# Mutations in a minibinder against a VapC ribonuclease

The target is a VapC toxin family PIN domain ribonuclease from Cytophagales.

Target sequence: MLVDTNVIIYVLNGNRELASLIHSKYAYLSVISELELLSFPKIDKKEEFVIHSFIRDMNLIELNDIIKRETIRLRRAYSLKLPDSIVAATALYLNCPLVTADSGFSRVTELDLRLVNPV

Starting binder sequence: SIKELIKKFDKVDLSNKEEILKILKEVLEAIKENSNGDEEDKRMIKYLEDVIEDVEEKLKEGSEEALKKAENLFWLSQYILDRFMERKYGN

Predicted structure:
């Protein structure tokens, strides 16, 4: 499964149910999530250590020519913002479910979408 | 026990500075007691030692920004404990 940034943030803020879900399955993350997590304002070395450890555990998927082509197609077809298009394209490239709290992905009917509600 | 420690994160009062530090020190001791001495355990122990010192300083400072940072470090320590447990006792 490909895990979106918002789910990762819930895990790092203490959501143990989502943490258990992620660690019980083979999980990936997009380069978008790496960038978003490491771009937090005033992030320090201790926070970076945990984020890097999380990324190492999850299997980072880098941008490649296939994902780029899919990103372009999805932006045109569904009017997605660029970061969302890259996330969706990465999930399609892997042929795996996308786990996210963002219902905006529902309009990408090609996705195997797994919406979570971290209450 | 570690199970009792995990439950403390569910019930913690984040306005209670003494409780935050107590839980962090208990996490550190739990990892030390259950470590087999591999390199990842050593890095986690060093990380937690640094976090406890930093959180102590931030709680003494008491600014809104420092308190927010201490809370972030506290929750990241819960993730570290959960990862340690999964690595040691998970499937």
């Amino acid at each position: 499964m490909l895990v979106d940034t918002n789910v990762i943030i819930y895990v790092l803020n203490g959501n143990r149910e989502l943490a258990s879900l992620i660690h019980s399955k083979y999980a990936y993350l997009s380069v978008i999530s790496e960038l978003e997590l490491l771009s937090f304002p005033k992030i320090d070395k201790k926070e970076e250590f945990v984020i890097h450890s999380f990324i190492r555990d999850m299997n980072l998927i880098e941008l490649n020519d296939i994902i780029k082509r899919e990103t372009i197609r999805l932006r045109r077809a569904y009017s997605l913002k660029l970061p969302d298009s890259i996330v969706a394209a990465t999930a399609l490239y892997l042929n795996c479910p996308l786990v996210t709290a963002d219902s905006g992905f529902s309009r990408v009917t090609e996705l195997d979408l797994r919406l979570v509600n971290p209450v | 026990s570690i199970k009792e420690l995990i439950k403390k994160f569910d019930k913690v009062d984040l306005s209670n500075k003494e409780e935050i530090l107590k839980i962090l020190k208990e996490v550190l001791e739990a990892i030390k007691e259950n470590s087999n001495g591999d390199e990842e355990d050593k890095r986690m122990i060093k990380y937690l030692e640094d976090v406890i010192e930093d959180v102590e300083e931030k709680l003494k400072e008491g600014s809104e920004e420092a308190l927010k940072k201490a809370e972030n470090l506290f929750w990241l320590s819960q993730y570290i404990l959960d990862r340690f447990m999964e690595r040691k006792y998970g499937n």

All structures and binding effects here are model predictions, and experiments might show otherwise.

## 1. N72M

Binder N72, in helix 4, only grazes target E47. Under N72M, predicted affinity moves downward, and the starting design remains the current lead. The mutant has no reliable pose. A longer, nonpolar side chain may suit this spot beside an acidic residue poorly, although so faint a contact explains little.

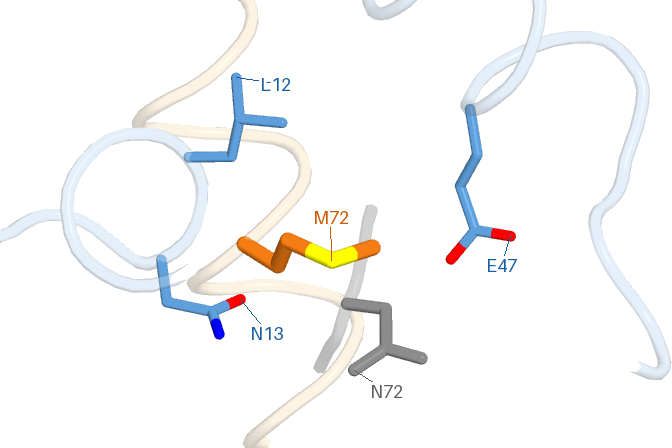
N72M near target L12, N13 and E47, with the old side chain gray, the new one orange and target residues blue. Throughout, dashed lines are the polar contacts of just the one model drawn; the text goes by what most predictions agree on, which may be fewer bonds.

## 2. K69L

Binder K69, in helix 4, forms salt bridges with target D44 and E47, rests against E47 and hydrogen-bonds to the backbone of target K42. K69L is expected to weaken the complex and is not kept. Its placement on the target is uncertain. Leucine offers neither a charge nor a side-chain hydrogen-bond donor, which probably accounts for the loss.

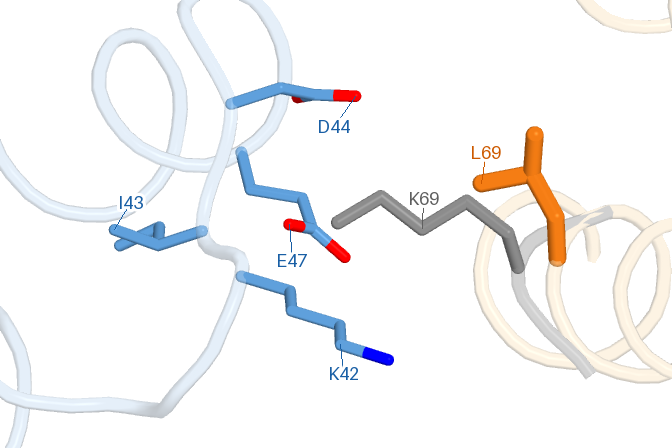
K69L near target K42, D44 and E47, with the two designs superimposed.

## 3. D50Y, K69N and Y79M

Binder D50, in helix 3, brushes target K46. In helix 4, K69 holds the polar contacts just described, and Y79 lies against target H23, V50 and F54. All told, this mutant is predicted to bind more weakly, so the current lead stands. No dependable pose emerges. Losing the lysine's charge or the tyrosine's ring could matter, but the three effects cannot be separated.

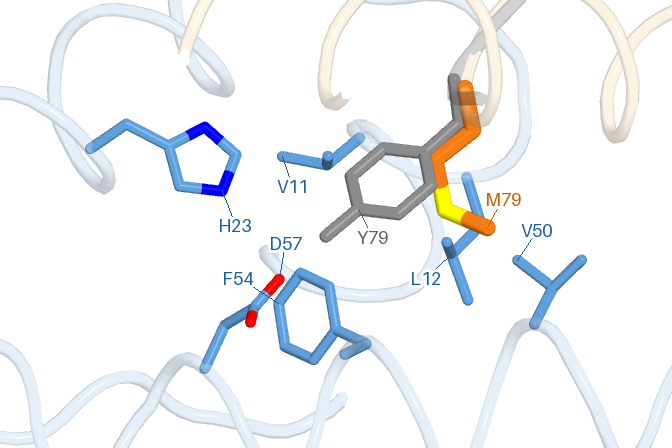
Y79M near target H23, V50 and F54, with the two designs superimposed.

## 4. I20A

Binder I20 sits in helix 2 and has no lasting contact with the target. On the computed evidence, I20A is a gain for binding, and it becomes the current lead.

A20 is also off the interface, but contacts shift elsewhere. Binder M44 now meets target F49, while binder W75 leans on target R16 and hydrogen-bonds to the backbone of V11. The salt bridge from binder D10 to target R16 disappears, as do the K69 backbone hydrogen bond and a like-charge approach of binder D54 to target D44. The smaller side chain may let the helices settle differently, an indirect effect at most.

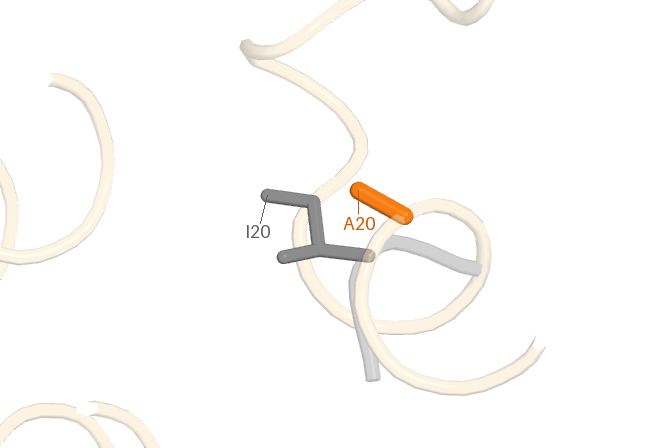
I20A with the two designs superimposed and no target residue close enough to draw.

## 5. D54K

Binder D54, in helix 3, lies against target K46 and forms a salt bridge with it. Under D54K, modelled affinity falls sharply, and the mutation is dropped. The binder cannot be placed with confidence. Reversing the charge likely turns attraction to target K46 into repulsion.

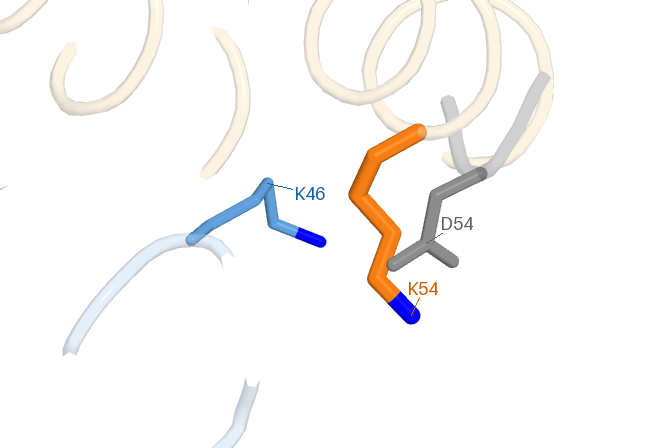
D54K beside target K46.

## 6. L76Y

Binder L76, in helix 4, makes nonpolar contacts with target L12 and V50. L76Y is expected to weaken the complex, leaving the current lead in place. No trustworthy pose is found. Tyrosine may be too bulky, or its hydroxyl too polar, for a site that accommodates leucine.

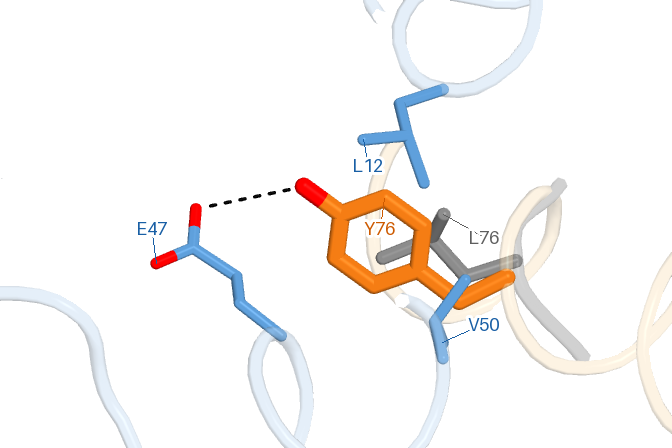
L76Y near target L12, E47 and V50.

## 7. D54M

This mutant also replaces binder D54, the salt-bridge partner of target K46. Overall, the D54M variant is predicted to bind more weakly and is set aside.

M54 touches target K46 and E47, and the pose shifts. Binder E53 takes over the salt bridge, binder Y47 gains target S53 but leaves K46, and the binder's own K46 replaces R43 and M44 against target F49. Both substitutions at position 54 suggest that its negative charge matters, with removal costing less than reversal.

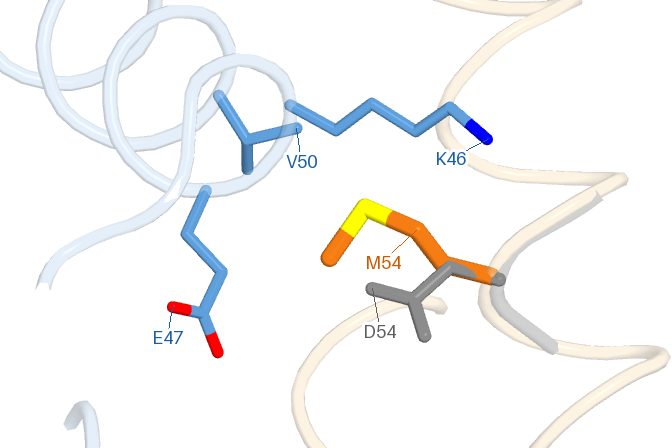
D54M near target K46, E47 and V50, with the two designs superimposed.

## 8. Y47V, Y79S and R87Q

Binder Y47, in helix 3, covers target K46, F49 and V50. In helix 4, Y79 contacts target H23, V50 and F54 and hydrogen-bonds to H23, while R87 lies against target R56 and pairs with D57. By prediction, the combination is a large loss for binding and is not carried forward. The pose is unresolved. Shrinking two aromatic residues plausibly removes much of the buried surface, though no single mutation can be blamed.

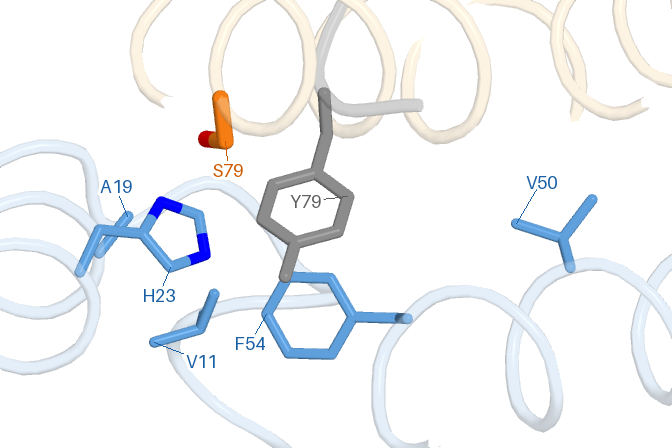
Y79S near target A19, H23, V50 and F54.

## 9. M85K

Binder M85 lies in helix 4 without a persistent target contact. Under M85K, predicted affinity moves upward, and this mutant, which retains I20A, becomes the current lead.

K85 does not engage the target either. Binder D50 now rests on target K46, N72 hydrogen-bonds to the backbone of target L12, and Y79 hydrogen-bonds to target D57. In exchange, binder W75 and Q78 lose their hydrogen bonds to target V11 and R16, respectively, and L76 leaves target L12. Lysine may suit a solvent-facing position better than methionine, but the contacts give no direct explanation.

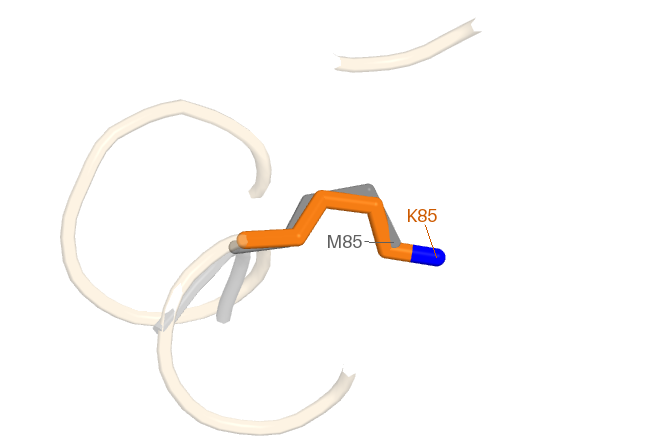
M85K with the two designs superimposed and no target residue close enough to draw.

## 10. I80V

Binder I80, in helix 4, sits against the hydrophobic target pair F49 and V50. I80V is expected to weaken the complex greatly and is not adopted here. V80 keeps both contacts, while binder R43 loses touch with target F49. Valine is one methyl group smaller and might fill the site less well in this background, but the contacts hardly explain so large a drop.

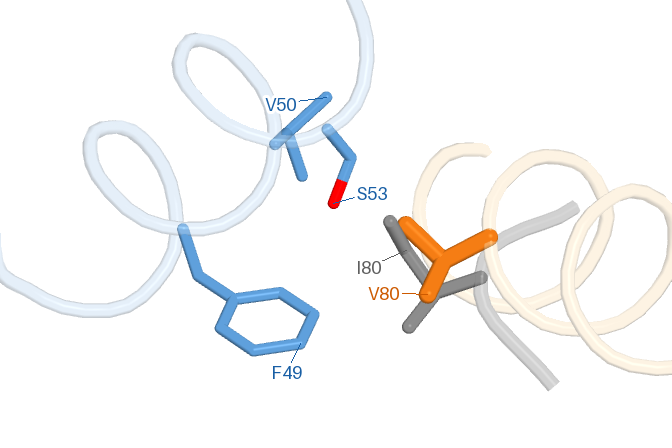
I80V near target F49, V50 and S53.

## 11. E61K, F74Y and I80V

Binder E61 in helix 3 and F74 in helix 4 have no stable target contacts, whereas I80 touches target F49 and V50. Taken together, the mutations give a variant predicted to bind far more weakly, and the current lead is unchanged. The modelled pose is unreliable. I80V alone gives a large loss in the same background, so the other two mutations evidently fail to offset it; their individual effects are unknown.

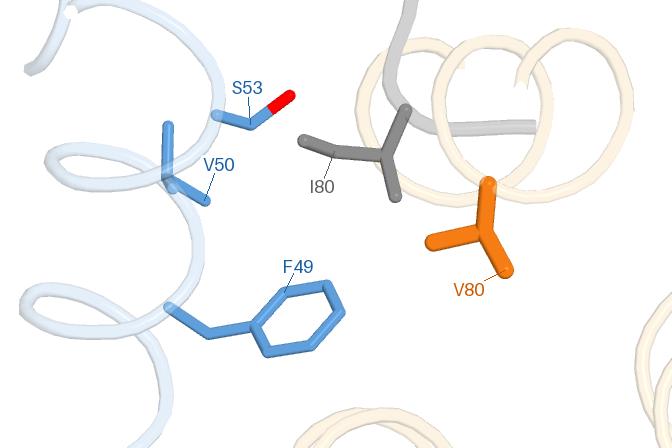
I80V near target F49, V50 and S53, with the two designs superimposed.

## 12. E29K, A66D and I80V

Binder E29 in helix 2 and A66 in helix 4 make no regular contact with the target, and I80 again starts against target F49 and V50. In the computed comparison, this set is a gain for binding, and all three mutations join the current lead.

K29 and D66 remain off the interface, V80 keeps both hydrophobic partners, and binder Y79 adds a contact with target S53. Since I80V alone is unfavorable, E29K, A66D or both appear to change how valine is tolerated. The contacts do not reveal how.

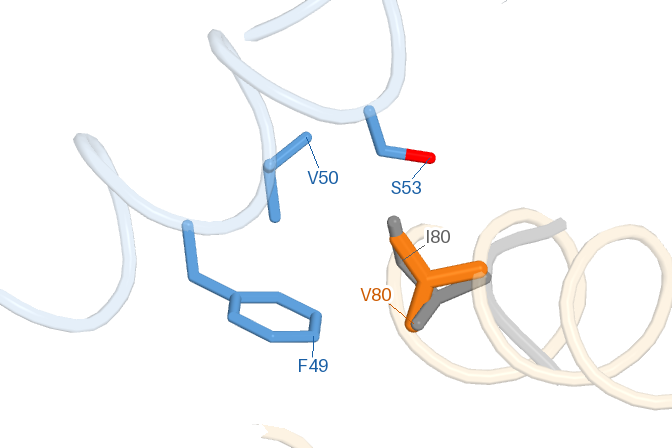
I80V beside target F49, V50 and S53.

## 13. R87F

Binder R87, in helix 4, now lies against target R56, bringing two positive charges together. Under R87F, predicted affinity barely moves, and the current lead keeps arginine. F87 makes no sustained target contact, binder W75 gains target G14, and Y79 loses target I22. Relief of repulsion may balance the lost packing, or the position may simply contribute little.

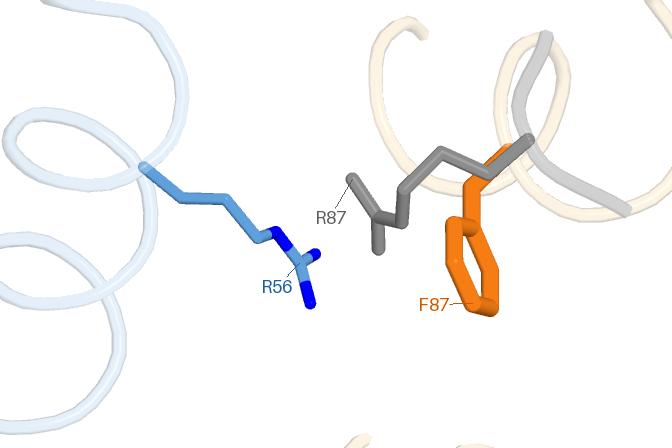
R87F near target R56.

## 14. Y47S, R83I and R87E

Binder Y47 spans target K46, F49 and V50. In helix 4, R83 lies against target D57 in a salt bridge, and R87 adjoins target R56. These mutations are expected to weaken the complex severely, and none is kept. No credible pose results. Glutamate could in principle complement target R56, but losing the aromatic ring and the salt bridge may outweigh that. The individual contributions are not isolated.

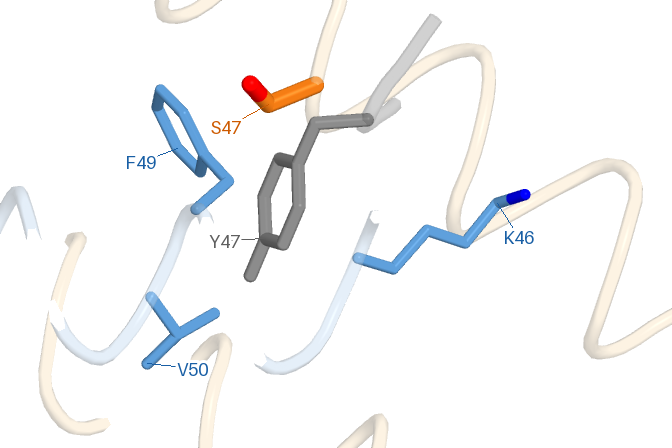
Y47S near target K46, F49 and V50.

## 15. Y79R

Binder Y79, in helix 4, contacts target I22, H23, S53 and F54 and hydrogen-bonds to D57. All told, the Y79R variant is predicted to bind far more weakly and is discarded. Its position on the target is uncertain. Arginine might pair with target D57, but it probably cannot replace an aromatic ring on this partly hydrophobic patch. The losses in the mutants containing Y79M and Y79S fit that reading.

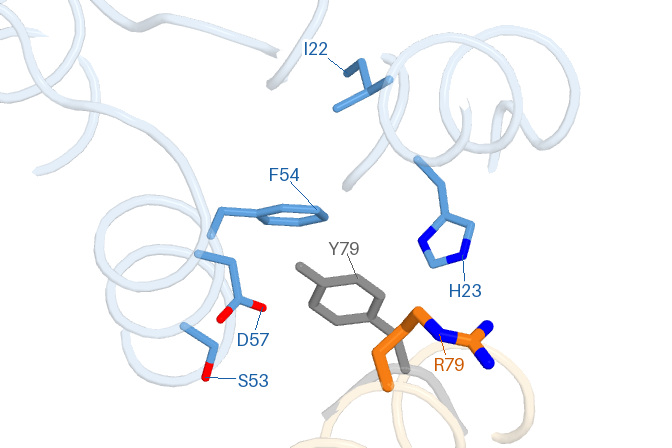
Y79R near target I22, H23, S53, F54 and D57.

## 16. K29V

Binder K29, in helix 2, has no enduring contact with the target. By prediction, K29V leaves binding essentially unchanged, so lysine stays. V29 is likewise off the interface, which suggests that a positive charge is not required here.

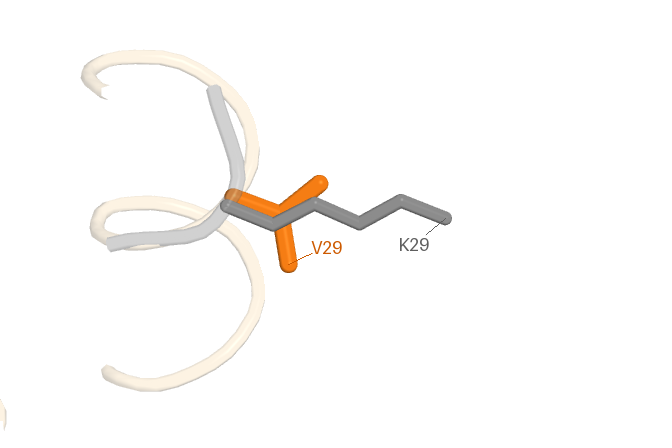
K29V, with no target residue close enough to draw.

## Final design and target preferences

The best design is mutant 12, carrying I20A, E29K, A66D, I80V and M85K. Its modelled interface is confident, and it is predicted to bind far better than the starting design.

Final binder sequence: SIKELIKKFDKVDLSNKEEALKILKEVLKAIKENSNGDEEDKRMIKYLEDVIEDVEEKLKEGSEEDLKKAENLFWLSQYVLDRFKERKYGN

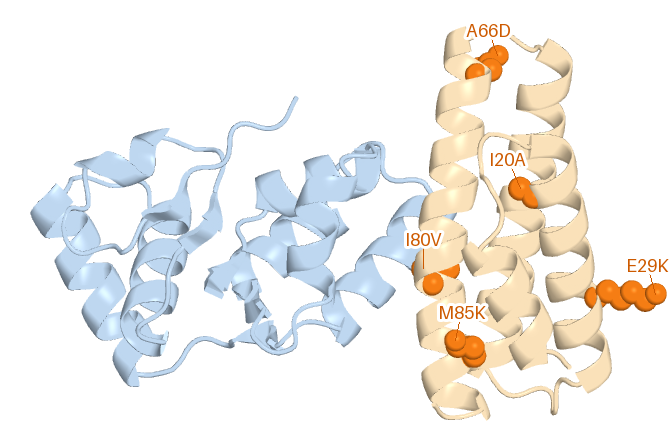
The final complex, with the target pale blue, the binder pale orange and side chains that differ from the start as orange spheres.

The predictions favor a nonpolar center built from binder helices 3 and 4. Binder Y47 covers target K46, F49 and V50, L76 meets V50, and V80 meets F49 and V50. Binder Y79 lies across target I22, H23, S53 and F54, and W75 rests on target V11, R16 and A19. Tyrosine is favored at 79 and leucine at 76. An aromatic residue also appears useful at 47, although that position changes only in combinations.

Complementary polar groups surround this center. The best supported is binder D54 opposite target K46, where the predictions favor an acidic side chain. Binder N72 hydrogen-bonds to the backbone of target L12, and binder E40, E71 and R83 pair with target R56, R16 and D57, respectively, though these three are not tested individually. Position 87 tolerates phenylalanine in place of arginine.

The predictions disfavor a positive or nonpolar residue at 54, tyrosine at 76, replacement of the ring at 79 and, in the starting background, methionine at 72 or leucine at 69. Valine at 80 is favored only alongside E29K and A66D. Every retained step includes a mutation outside the interface, so these positions deserve attention alongside the direct contacts.